Interviewer: What is the target, and what design does the work begin from?

Designer: The target is a transcriptional regulator of the AlpA family from Rhodobacterales, possibly one domain of the full protein. The binder is a 75-residue minibinder made of helices.

Target sequence: MKEVTTDESPFLSVSQLAERYGVSVDCIWRWKRKGSFPKAYKLSSGCTRWRVADIQAHENTLETCFVERLDFQIAC

Starting binder sequence: SREDAFLEEFYSALDDADIKILKSIVDSVKSGEELVGKLKSSDNPVMKRLAKIIEKYGVDAEKVYRKVKIYVADD

Folding the sequences together gives this model.
């Protein structure tokens, strides 16, 4: 869940991540399951979120692939 | 959104062992209706809870089937 405002939240929802990466929410859930994506936090029952800091750290570790992609989850 | 809430509750109910059970059920069925039926009749209380979550949100069984196939796939 996001706070009342959208800025400065330390957490991102599945929908925010889907929008961020230009993929479906199904892809985000699959990335979470496969374990190659930052670990999520269960803030309460039915409330799964990712820390912005962990997402940014993940993005900083992604390498440029010059026509070859890292083995990713199935694209949605 | 209501779909986002459904997916969060549905997938949050599963640990790694439950996902393997769910995958085996998904692989044994050919439709969303059959999936829901097997979830309802399962001896596993988590699988039964998944069926209740589907009913709670009123999500189309075939849509659930397609989404869950993506979620539990090995590759």
């Amino acid at each position: 869940m996001k706070e009342v405002t959208t800025d400065e939240s330390p957490f991102l929802s599945v929908s925010q991540l889907a929008e961020r990466y230009g993929v479906s929410v199904d892809c985000i859930w699959r990335w979470k399951r496969k374990g190659s994506f930052p670990k999520a936090y269960k803030l309460s029952s039915g409330c799964t979120r990712w820390r912005v800091a962990d997402i940014q750290a993940h993005e900083n570790t992604l390498e440029t692939c010059f026509v070859e992609r890292l083995d990713f989850q199935i694209a949605c | 959104s209501r779909e986002d809430a459904f997916l969060e509750e549905f997938y949050s109910a599963l640990d790694d062992a439950d996902i393997k059970i769910l995958k085996s059920i998904v692989d044994s069925v050919k439709s969303g209706e059959e999936l829901v039926g097997k979830l309802k009749s399962s001896d596993n209380p988590v699988m039964k809870r998944l069926a209740k979550i589907i009913e709670k949100y009123g999500v189309d069984a075939e849509k659930v089937y397609r989404k869950v196939k993506i979620y539990v796939a090995d590759d």

Interviewer: How does the starting design sit on the target?

Designer: Two binder helices do most of the work. On helix 1, binder L7, E8 and Y11 lie against the target's W29, and E8 also forms a salt bridge with the target's R49. Binder D4 hydrogen-bonds to the target's S15, and binder S12 to its T48. On helix 5, binder Y71 lies against the target's W29 and R33, K67 pairs with the target's D26, and the backbone of I70, Y71, A73 and D75 hydrogen-bonds to the target's R30, R33 or both. Between them, on helix 2, binder I19 rests on the target's R33. All of this, structures and outcomes alike, is computed; nothing here has been measured, and whether any of these designs really binds is unknown.

Interviewer: The first candidate carries E8K, in the middle of helix 1. An acid becomes a base. What happens?

Designer: Predicted affinity is far lower, so the starting design remains the running best. Binder E8 touches the target's W29 and G46 and pairs with its R49. With K8 the model settles on no reliable placement, so there are no new contacts to read. A likely reason is charge: lysine cannot pair with R49 and would repel it.

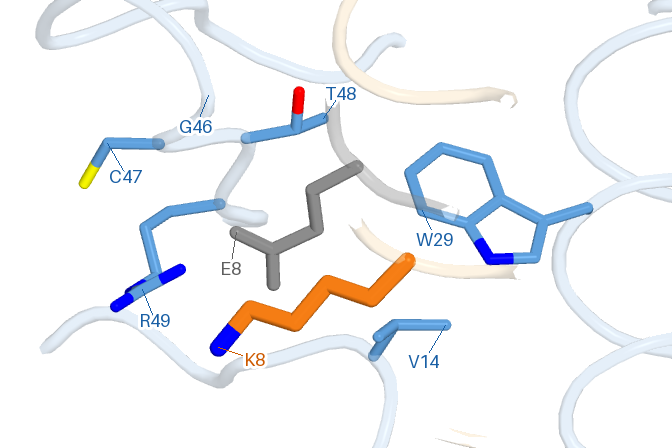
Close-up of E8K, with the old side chain in gray, the new one in orange, and target residues including W29, G46 and R49 in blue. These views use one predicted model apiece and draw its polar contacts as dashes; a bond that most other predictions lack is treated as absent in the text.

Interviewer: Next come two replacements together: E8R on helix 1 and Y71E on helix 5. How does the pair fare?

Designer: It is predicted to be severely damaging, and the running best stands. Arginine at 8 again puts a positive charge where the binder had an acid facing the target's R49. At 71, the binder loses an aromatic ring that lies against the target's W29 and R33. The model gives no dependable placement for the variant. The reversed charge at 8 probably contributes, but the pair cannot show how much of the harm belongs to Y71E.

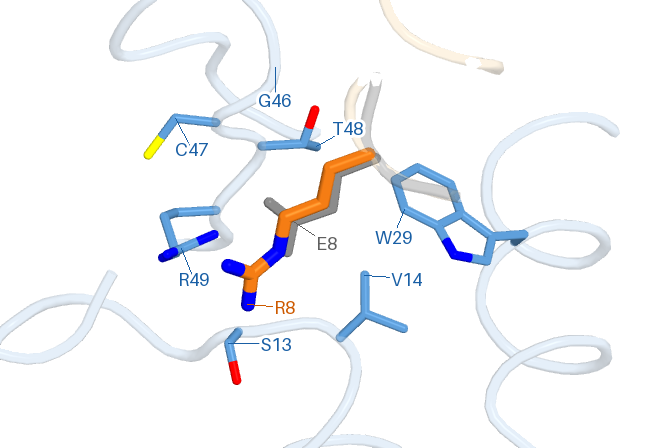
Close-up of E8R laid onto the earlier design's pose, with the target's W29, G46, T48 and R49.

Interviewer: The next candidate has I19F, on helix 2. One hydrophobic side chain replaces another, larger and aromatic. Does it matter?

Designer: Yes, predicted affinity increases, and I19F is carried forward. Both the old isoleucine and the new phenylalanine rest on the target's R33, so the partner is unchanged. Binder L7 loses its contact with the target's W29, yet the outcome is still favorable. The inference is that a broad aromatic ring suits the long, positively charged arginine better than the smaller isoleucine does.

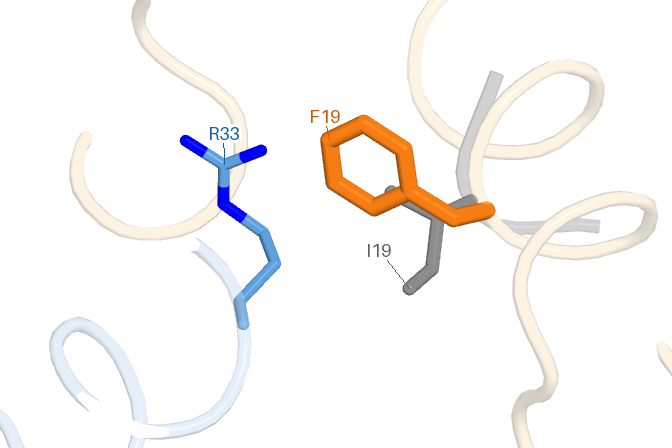
Close-up of I19F beside the target's R33.

Interviewer: With F19 in place, the next candidate combines E9H on helix 1 with Y71Q on helix 5. What does the model say?

Designer: Predicted affinity drops by a large margin, so neither replacement is kept. Binder E9 has only a slight contact with the target's G46. Y71 does much more: its side chain lies against the target's W29, R30 and R33, while its backbone hydrogen-bonds to R33. No trustworthy placement emerges for the variant. Glutamine keeps some polarity but has no ring to set against W29, which may be part of the problem. E9H could be hurting too, and this pair cannot separate them.

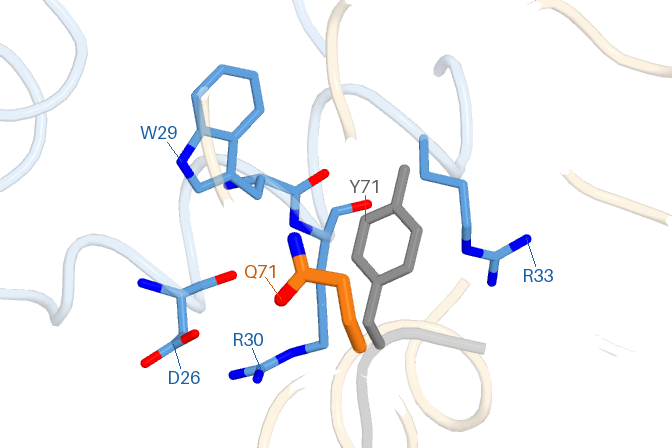
Close-up of Y71Q laid onto the earlier design's pose, with the target's D26, W29, R30 and R33.

Interviewer: Another pair follows: E9K and Y11F, both on helix 1. The second only removes a hydroxyl. Is that gentler?

Designer: No, the pair is predicted to be strongly damaging, and the running best is unchanged. Binder Y11 lies against the target's W29, and phenylalanine would keep the ring that makes such a contact possible. E9K reverses a charge near the target's G46. The model finds no reliable placement, so the contacts do not explain the loss, and neither replacement can be singled out.

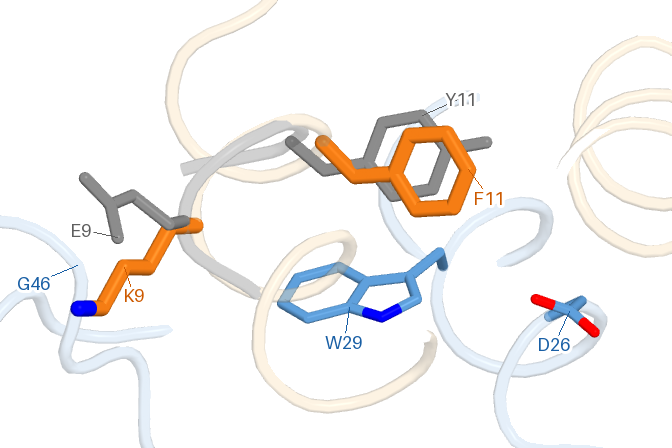
Close-up of Y11F and E9K, with the target's D26, W29 and G46.

Interviewer: Now E8D, back in the middle of helix 1. The charge stays, but the side chain is shorter. What is the effect?

Designer: Predicted affinity is higher, and E8D joins I19F in the running best. The old E8 touches the target's W29 and G46, hydrogen-bonds to the backbone of T48 and pairs with R49. D8 gives up the R49 salt bridge but keeps W29 and G46, adds contacts with C47 and T48, and hydrogen-bonds to the backbone of both and to the T48 side chain. Binder L7 also regains the target's W29. The shorter acid appears to fit this polar stretch better, even without its charged partner.

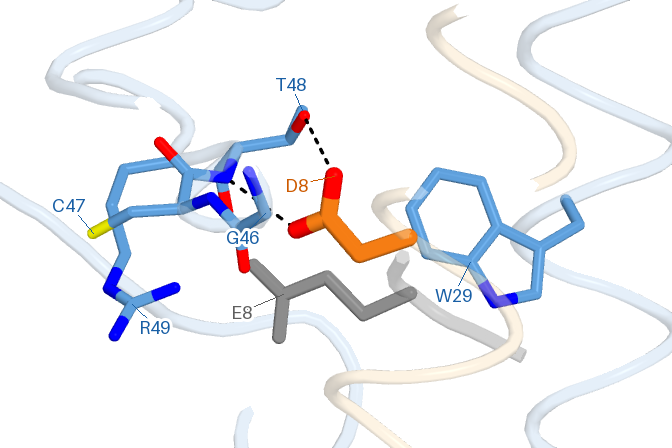
Close-up of E8D, with the target's W29, G46, C47, T48 and R49.

Interviewer: The next replacement is A5L, near the start of helix 1. Does a bigger hydrophobic side chain help there?

Designer: It is predicted to be tolerated, with affinity about the same, so the running best keeps A5. Alanine makes only slight contact with the target's G46, whereas leucine rests on it properly. Meanwhile, binder D4 loses its contact with the target's V14. Glycine has no side chain to offer, so the extra bulk probably gains little.

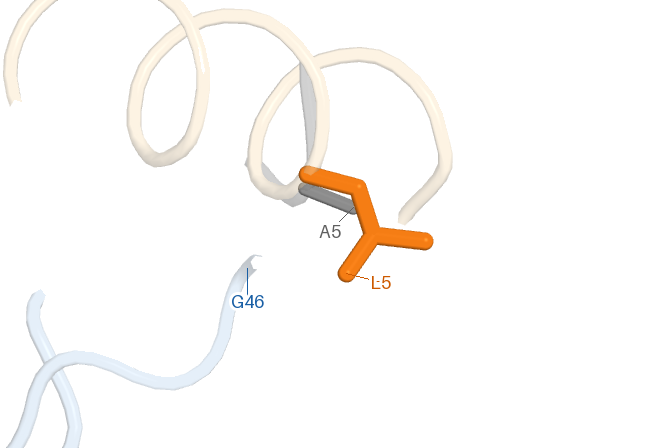
Close-up of A5L beside the target's G46.

Interviewer: Then D8L, which swaps the new aspartate for a hydrophobic side chain of similar size. How does it do?

Designer: Predicted affinity falls steeply, and D8 stays. That aspartate contacts the target's W29, G46, C47 and T48 and hydrogen-bonds to the last two. Leucine cannot make side-chain hydrogen bonds, and the model finds no dependable placement for the variant. The likely reason is the loss of a charged, hydrogen-bonding group.

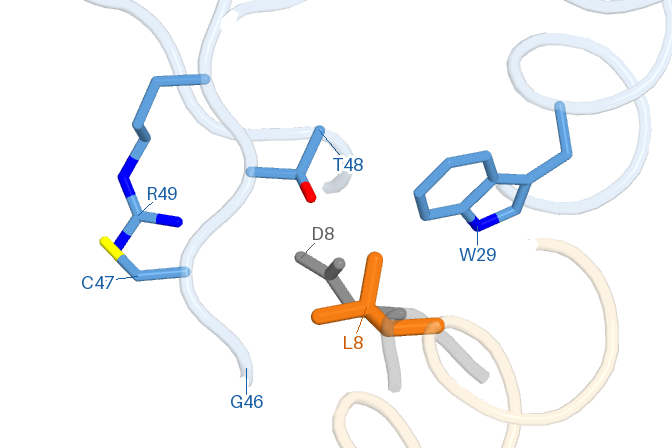
Close-up of D8L, with the target's W29, G46, C47, T48 and R49.

Interviewer: The next candidate pairs D8M on helix 1 with A73D near the end of helix 5. What comes of it?

Designer: The combination is predicted to be highly damaging, and the running best is retained. Methionine, like leucine, lacks the charge and hydrogen bonds that D8 uses at the target's C47 and T48, which probably accounts for some of the loss. Binder A73 contributes through its backbone, which hydrogen-bonds to the target's R30 and R33. With no reliable placement for the variant, the share due to A73D stays open.

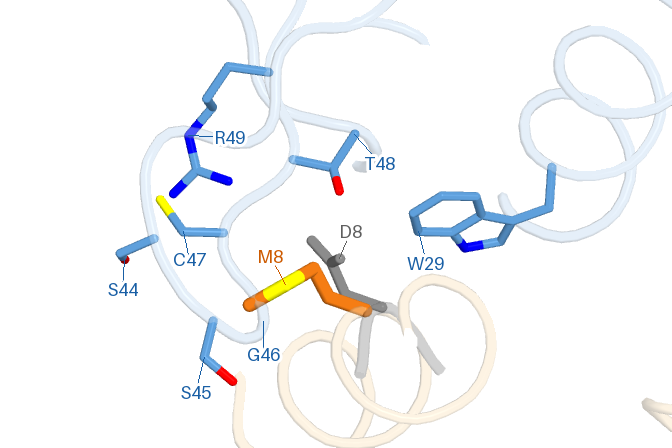
Close-up of D8M laid onto the earlier design's pose, with the target's W29, G46, C47 and T48.

Interviewer: Next is D4A, close to the start of helix 1. How much does trimming that side chain change?

Designer: A great deal: predicted affinity is far lower, and D4 is kept. The aspartate lies against the target's V14 and hydrogen-bonds to S15. Alanine only grazes the target's S15 and V25, and on helix 5 binder I70 loses its contact with the target's D26. It seems that alanine is simply too small to hold on to this part of the surface.

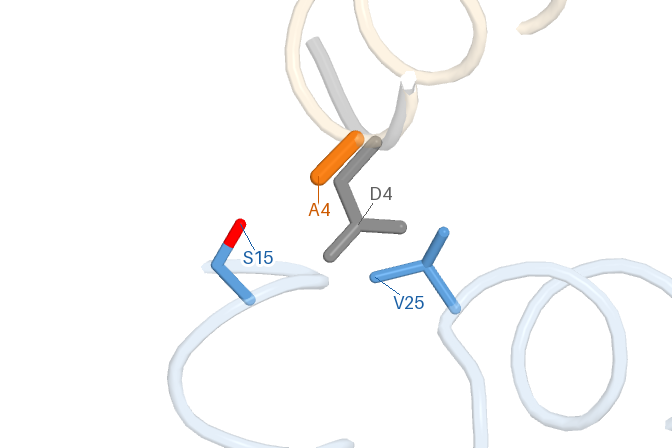
Close-up of D4A, with the old binder laid onto the new pose and the target's S15 and V25.

Interviewer: The following candidate has E9F, on helix 1. An acid gives way to a large aromatic. Does the ring find something to hold?

Designer: It does, but it is predicted to be severely damaging all the same, and E9 remains. Glutamate only brushes the target's S45 and G46, while phenylalanine rests on G46. Elsewhere, binder D4 loses the target's V14 and S15 and ends up near the like-charged D26, and L7 loses W29. A plausible reading is that this spot prefers an acid to a bulky ring, and that one added contact does not repay the losses.

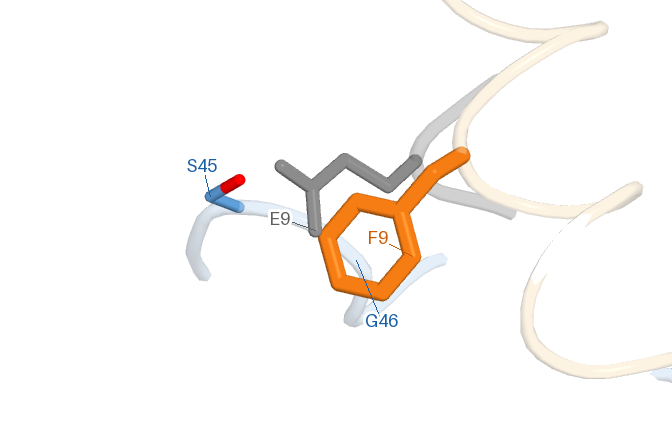
Close-up of E9F, with the target's S45 and G46.

Interviewer: Position 4 comes up again, this time with D4L. What does a hydrophobic side chain do there?

Designer: Predicted affinity barely moves, so D4L is tolerated but not carried forward. The aspartate's contact with the target's V14 and its hydrogen bond to S15 both go, and leucine lies against V25 instead. Binder L7 also loses the target's W29. One hydrophobic side chain meeting another may make up for the lost polar contact, which suggests that the hydrogen bond to S15 is not essential.

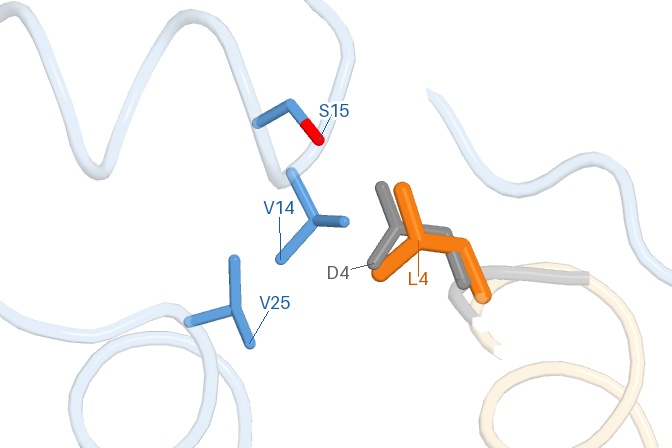
Close-up of D4L, with the target's V14, S15 and V25.

Interviewer: Next, E9H on its own. Is histidine acceptable at this position?

Designer: Predicted affinity is lower, though the drop is smaller than with phenylalanine, and the running best stands. Histidine rests on the target's G46, but the whole binder shifts. Binder D4 leaves the target's V14 and S15 for V25, close to the like-charged D26, and L7 loses W29. Histidine, like phenylalanine, lacks glutamate's negative charge, which may be why neither works well here.

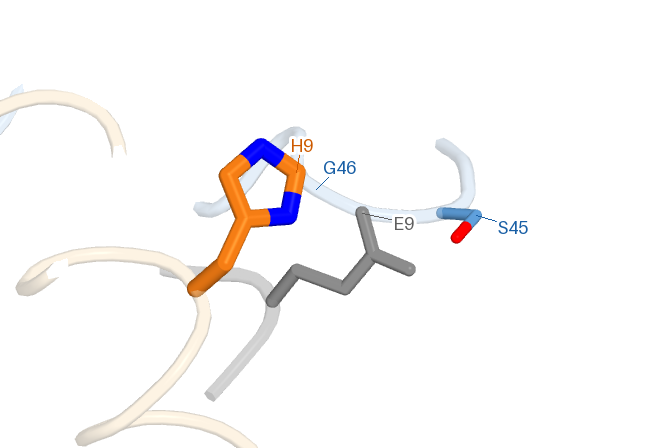
Close-up of E9H, with the target's S45 and G46.

Interviewer: Two replacements come together now: A61S on helix 5 and D75Q at the very end of the chain. What do they do?

Designer: Predicted affinity is higher, and both are carried forward. Binder position 61 has no steady contact with the target before or after. D75 forms salt bridges with the target's R30 and K34, whereas Q75 only skims R30, R33 and K34. In exchange, binder D16 on helix 2 now pairs with the target's R33 and K34, and S12 reaches W29. Those new salt bridges may offset the lost ones, but the credit cannot be divided between the two replacements.

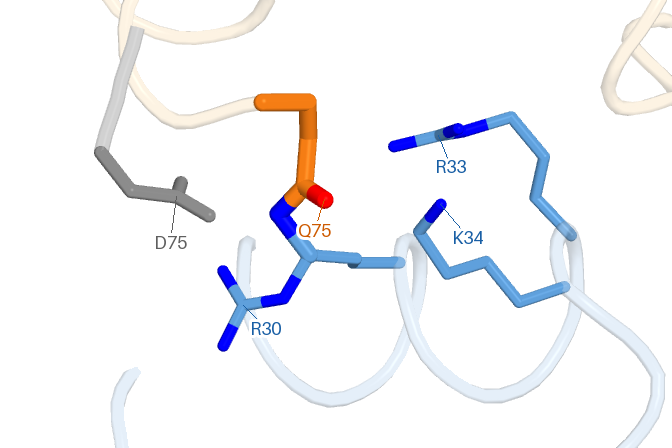
Close-up of D75Q, with the old binder laid onto the new pose and the target's R30, R33 and K34.

Interviewer: The next candidate holds D8E and Y11F, both on helix 1. Each looks conservative. Are they?

Designer: Not by this prediction: affinity is far lower, and neither is kept. D8 contacts the target's W29, G46, C47 and T48 and hydrogen-bonds to T48, while Y11 lies against W29. The model gives no dependable placement for the variant, so the contacts cannot say which replacement does the harm.

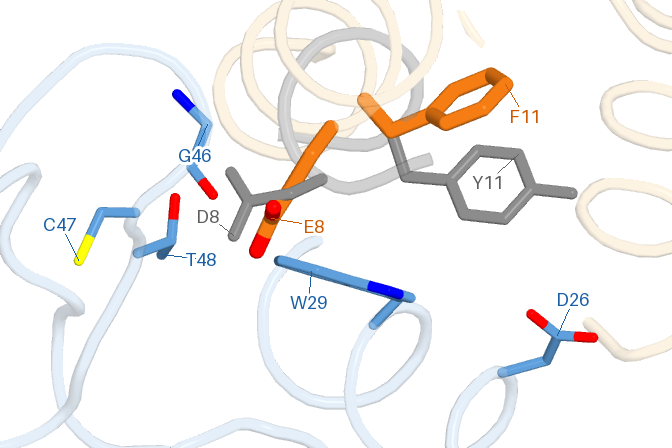
Close-up of D8E and Y11F, with the target's D26, W29, G46, C47 and T48.

Interviewer: D8E returns, now alongside Q75D, which restores the original aspartate at the chain's end. What is the outcome?

Designer: The pair is predicted to be very damaging, and the running best holds. Here the contacts can be read. E8 regains the salt bridge with the target's R49 but loses C47 and the T48 side chain. D75 regains its salt bridges with R30 and K34. However, the binder shifts: E9 loses a hydrogen bond to the target's S45, and D16 loses its salt bridge with R33. Recovered charge pairs evidently do not guarantee a better prediction, though the cost cannot be split between the two.

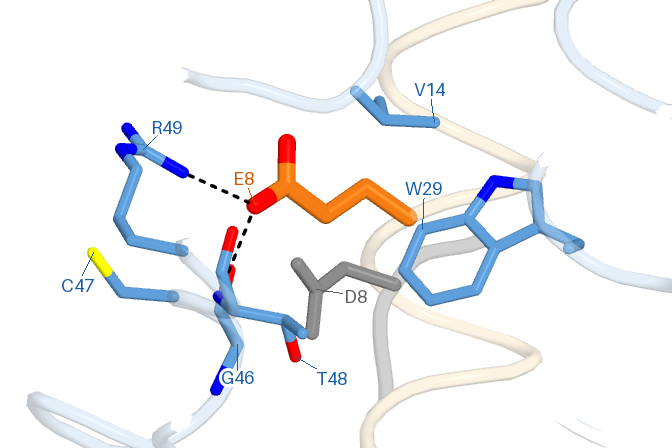
Close-up of D8E, with the target's W29, G46, C47, T48 and R49.

Interviewer: Then D74K, near the end of helix 5, a full charge reversal. How serious is it?

Designer: Hardly at all. It is predicted to be tolerated, with affinity about the same, and D74 stays in the running best. The aspartate forms a salt bridge with the target's R30, and lysine makes only marginal contact with it. Losing an attraction between opposite charges might be expected to cost something, and the contacts do not explain why it doesn't.

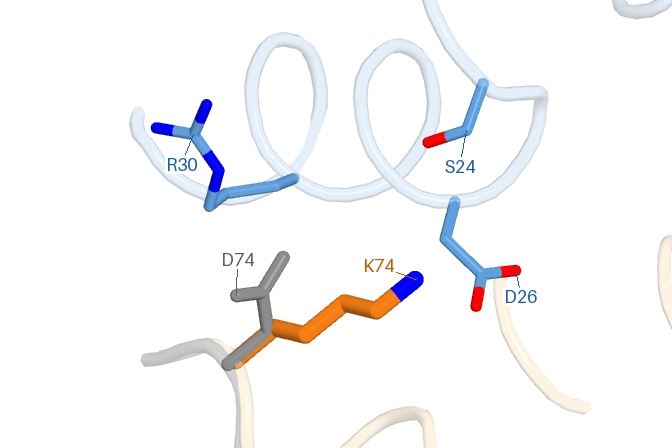
Close-up of D74K, with the target's S24, D26 and R30.

Interviewer: The next pair is D8E on helix 1 and F19D on helix 2. An acid now faces the target's R33. Does that work?

Designer: Predicted affinity decreases sharply, and both are dropped. D19 does form a salt bridge with the target's R33 in place of the ring contact, and E8 again pairs with R49. But E8 loses the target's W29 and C47, D16 loses R33, and E9 loses S45 as the binder shifts. New salt bridges once more fail to rescue the prediction, and the two replacements cannot be told apart.

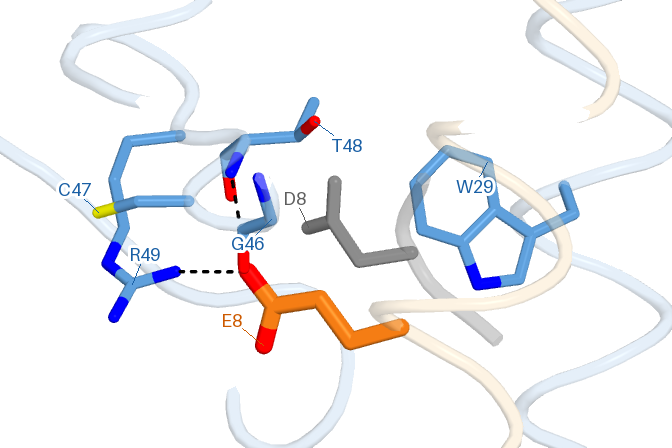
Close-up of D8E, with the target's W29, G46, C47, T48 and R49.

Interviewer: And D8Q, alone on helix 1? It stays polar but loses the charge.

Designer: It is predicted to be severely damaging, and D8 stays. Glutamine gives up the target's W29, G46, C47 and T48 and lies against V14 instead. The binder shifts, and E9 and D16 lose S45 and R33. Polarity alone seems not to be enough; the missing charge is a likely reason, although glutamine is also longer.

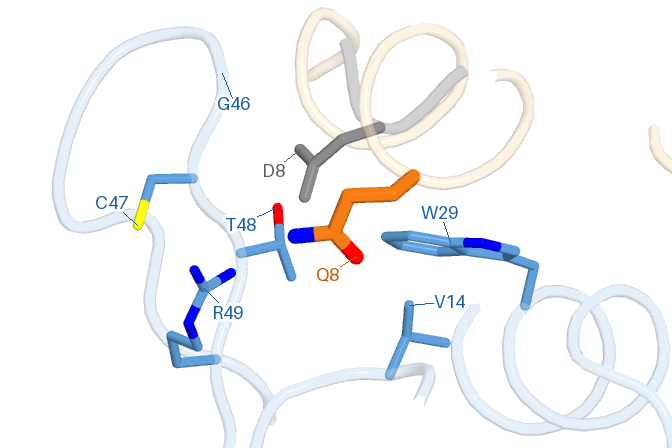
Close-up of D8Q, with the target's V14, W29, G46, C47 and T48.

Interviewer: So which design ends up best?

Designer: The one carrying E8D, I19F, A61S and D75Q. Its predicted affinity is far higher than that of the starting design, and the model is confident in its interface.

Final binder sequence: SREDAFLDEFYSALDDADFKILKSIVDSVKSGEELVGKLKSSDNPVMKRLAKIIEKYGVDSEKVYRKVKIYVADQ

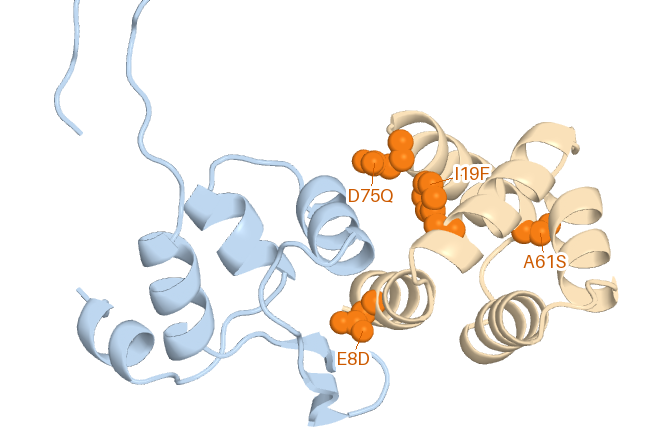
The whole final complex, with the target in pale blue, the binder in pale orange, and the side chains that differ from the start as orange spheres.

Interviewer: What, then, does this target want from a binder?

Designer: The predictions favor a short acid at binder position 8, facing the target's W29 and the stretch from G46 to T48. Lysine, leucine and glutamine each fail there alone, and arginine and methionine fail in pairs. Glutamate is workable but less favored: shortening it helps, and every return to it, always with a partner, does badly. At position 9 they favor glutamate, since phenylalanine and histidine each lower predicted affinity.

At position 19, a phenylalanine against the target's R33 is favored over isoleucine; aspartate is tested only alongside D8E, so its own effect is unknown. Tyrosines at 11 and 71 set rings against the target's W29 and are sensible to keep, but they are only ever changed in pairs, so their importance is not isolated.

Position 4 needs some reach: aspartate and leucine do equally well, alanine does not. Positions 5 and 74 are forgiving. The gain from A61S and D75Q belongs to the pair. K67 beside the target's D26, and D16 beside its R33 and K34, match opposite charges, but neither is tested by replacement.

What to avoid, above all, is losing the acid at 8, or trading the fit around it for a salt bridge elsewhere.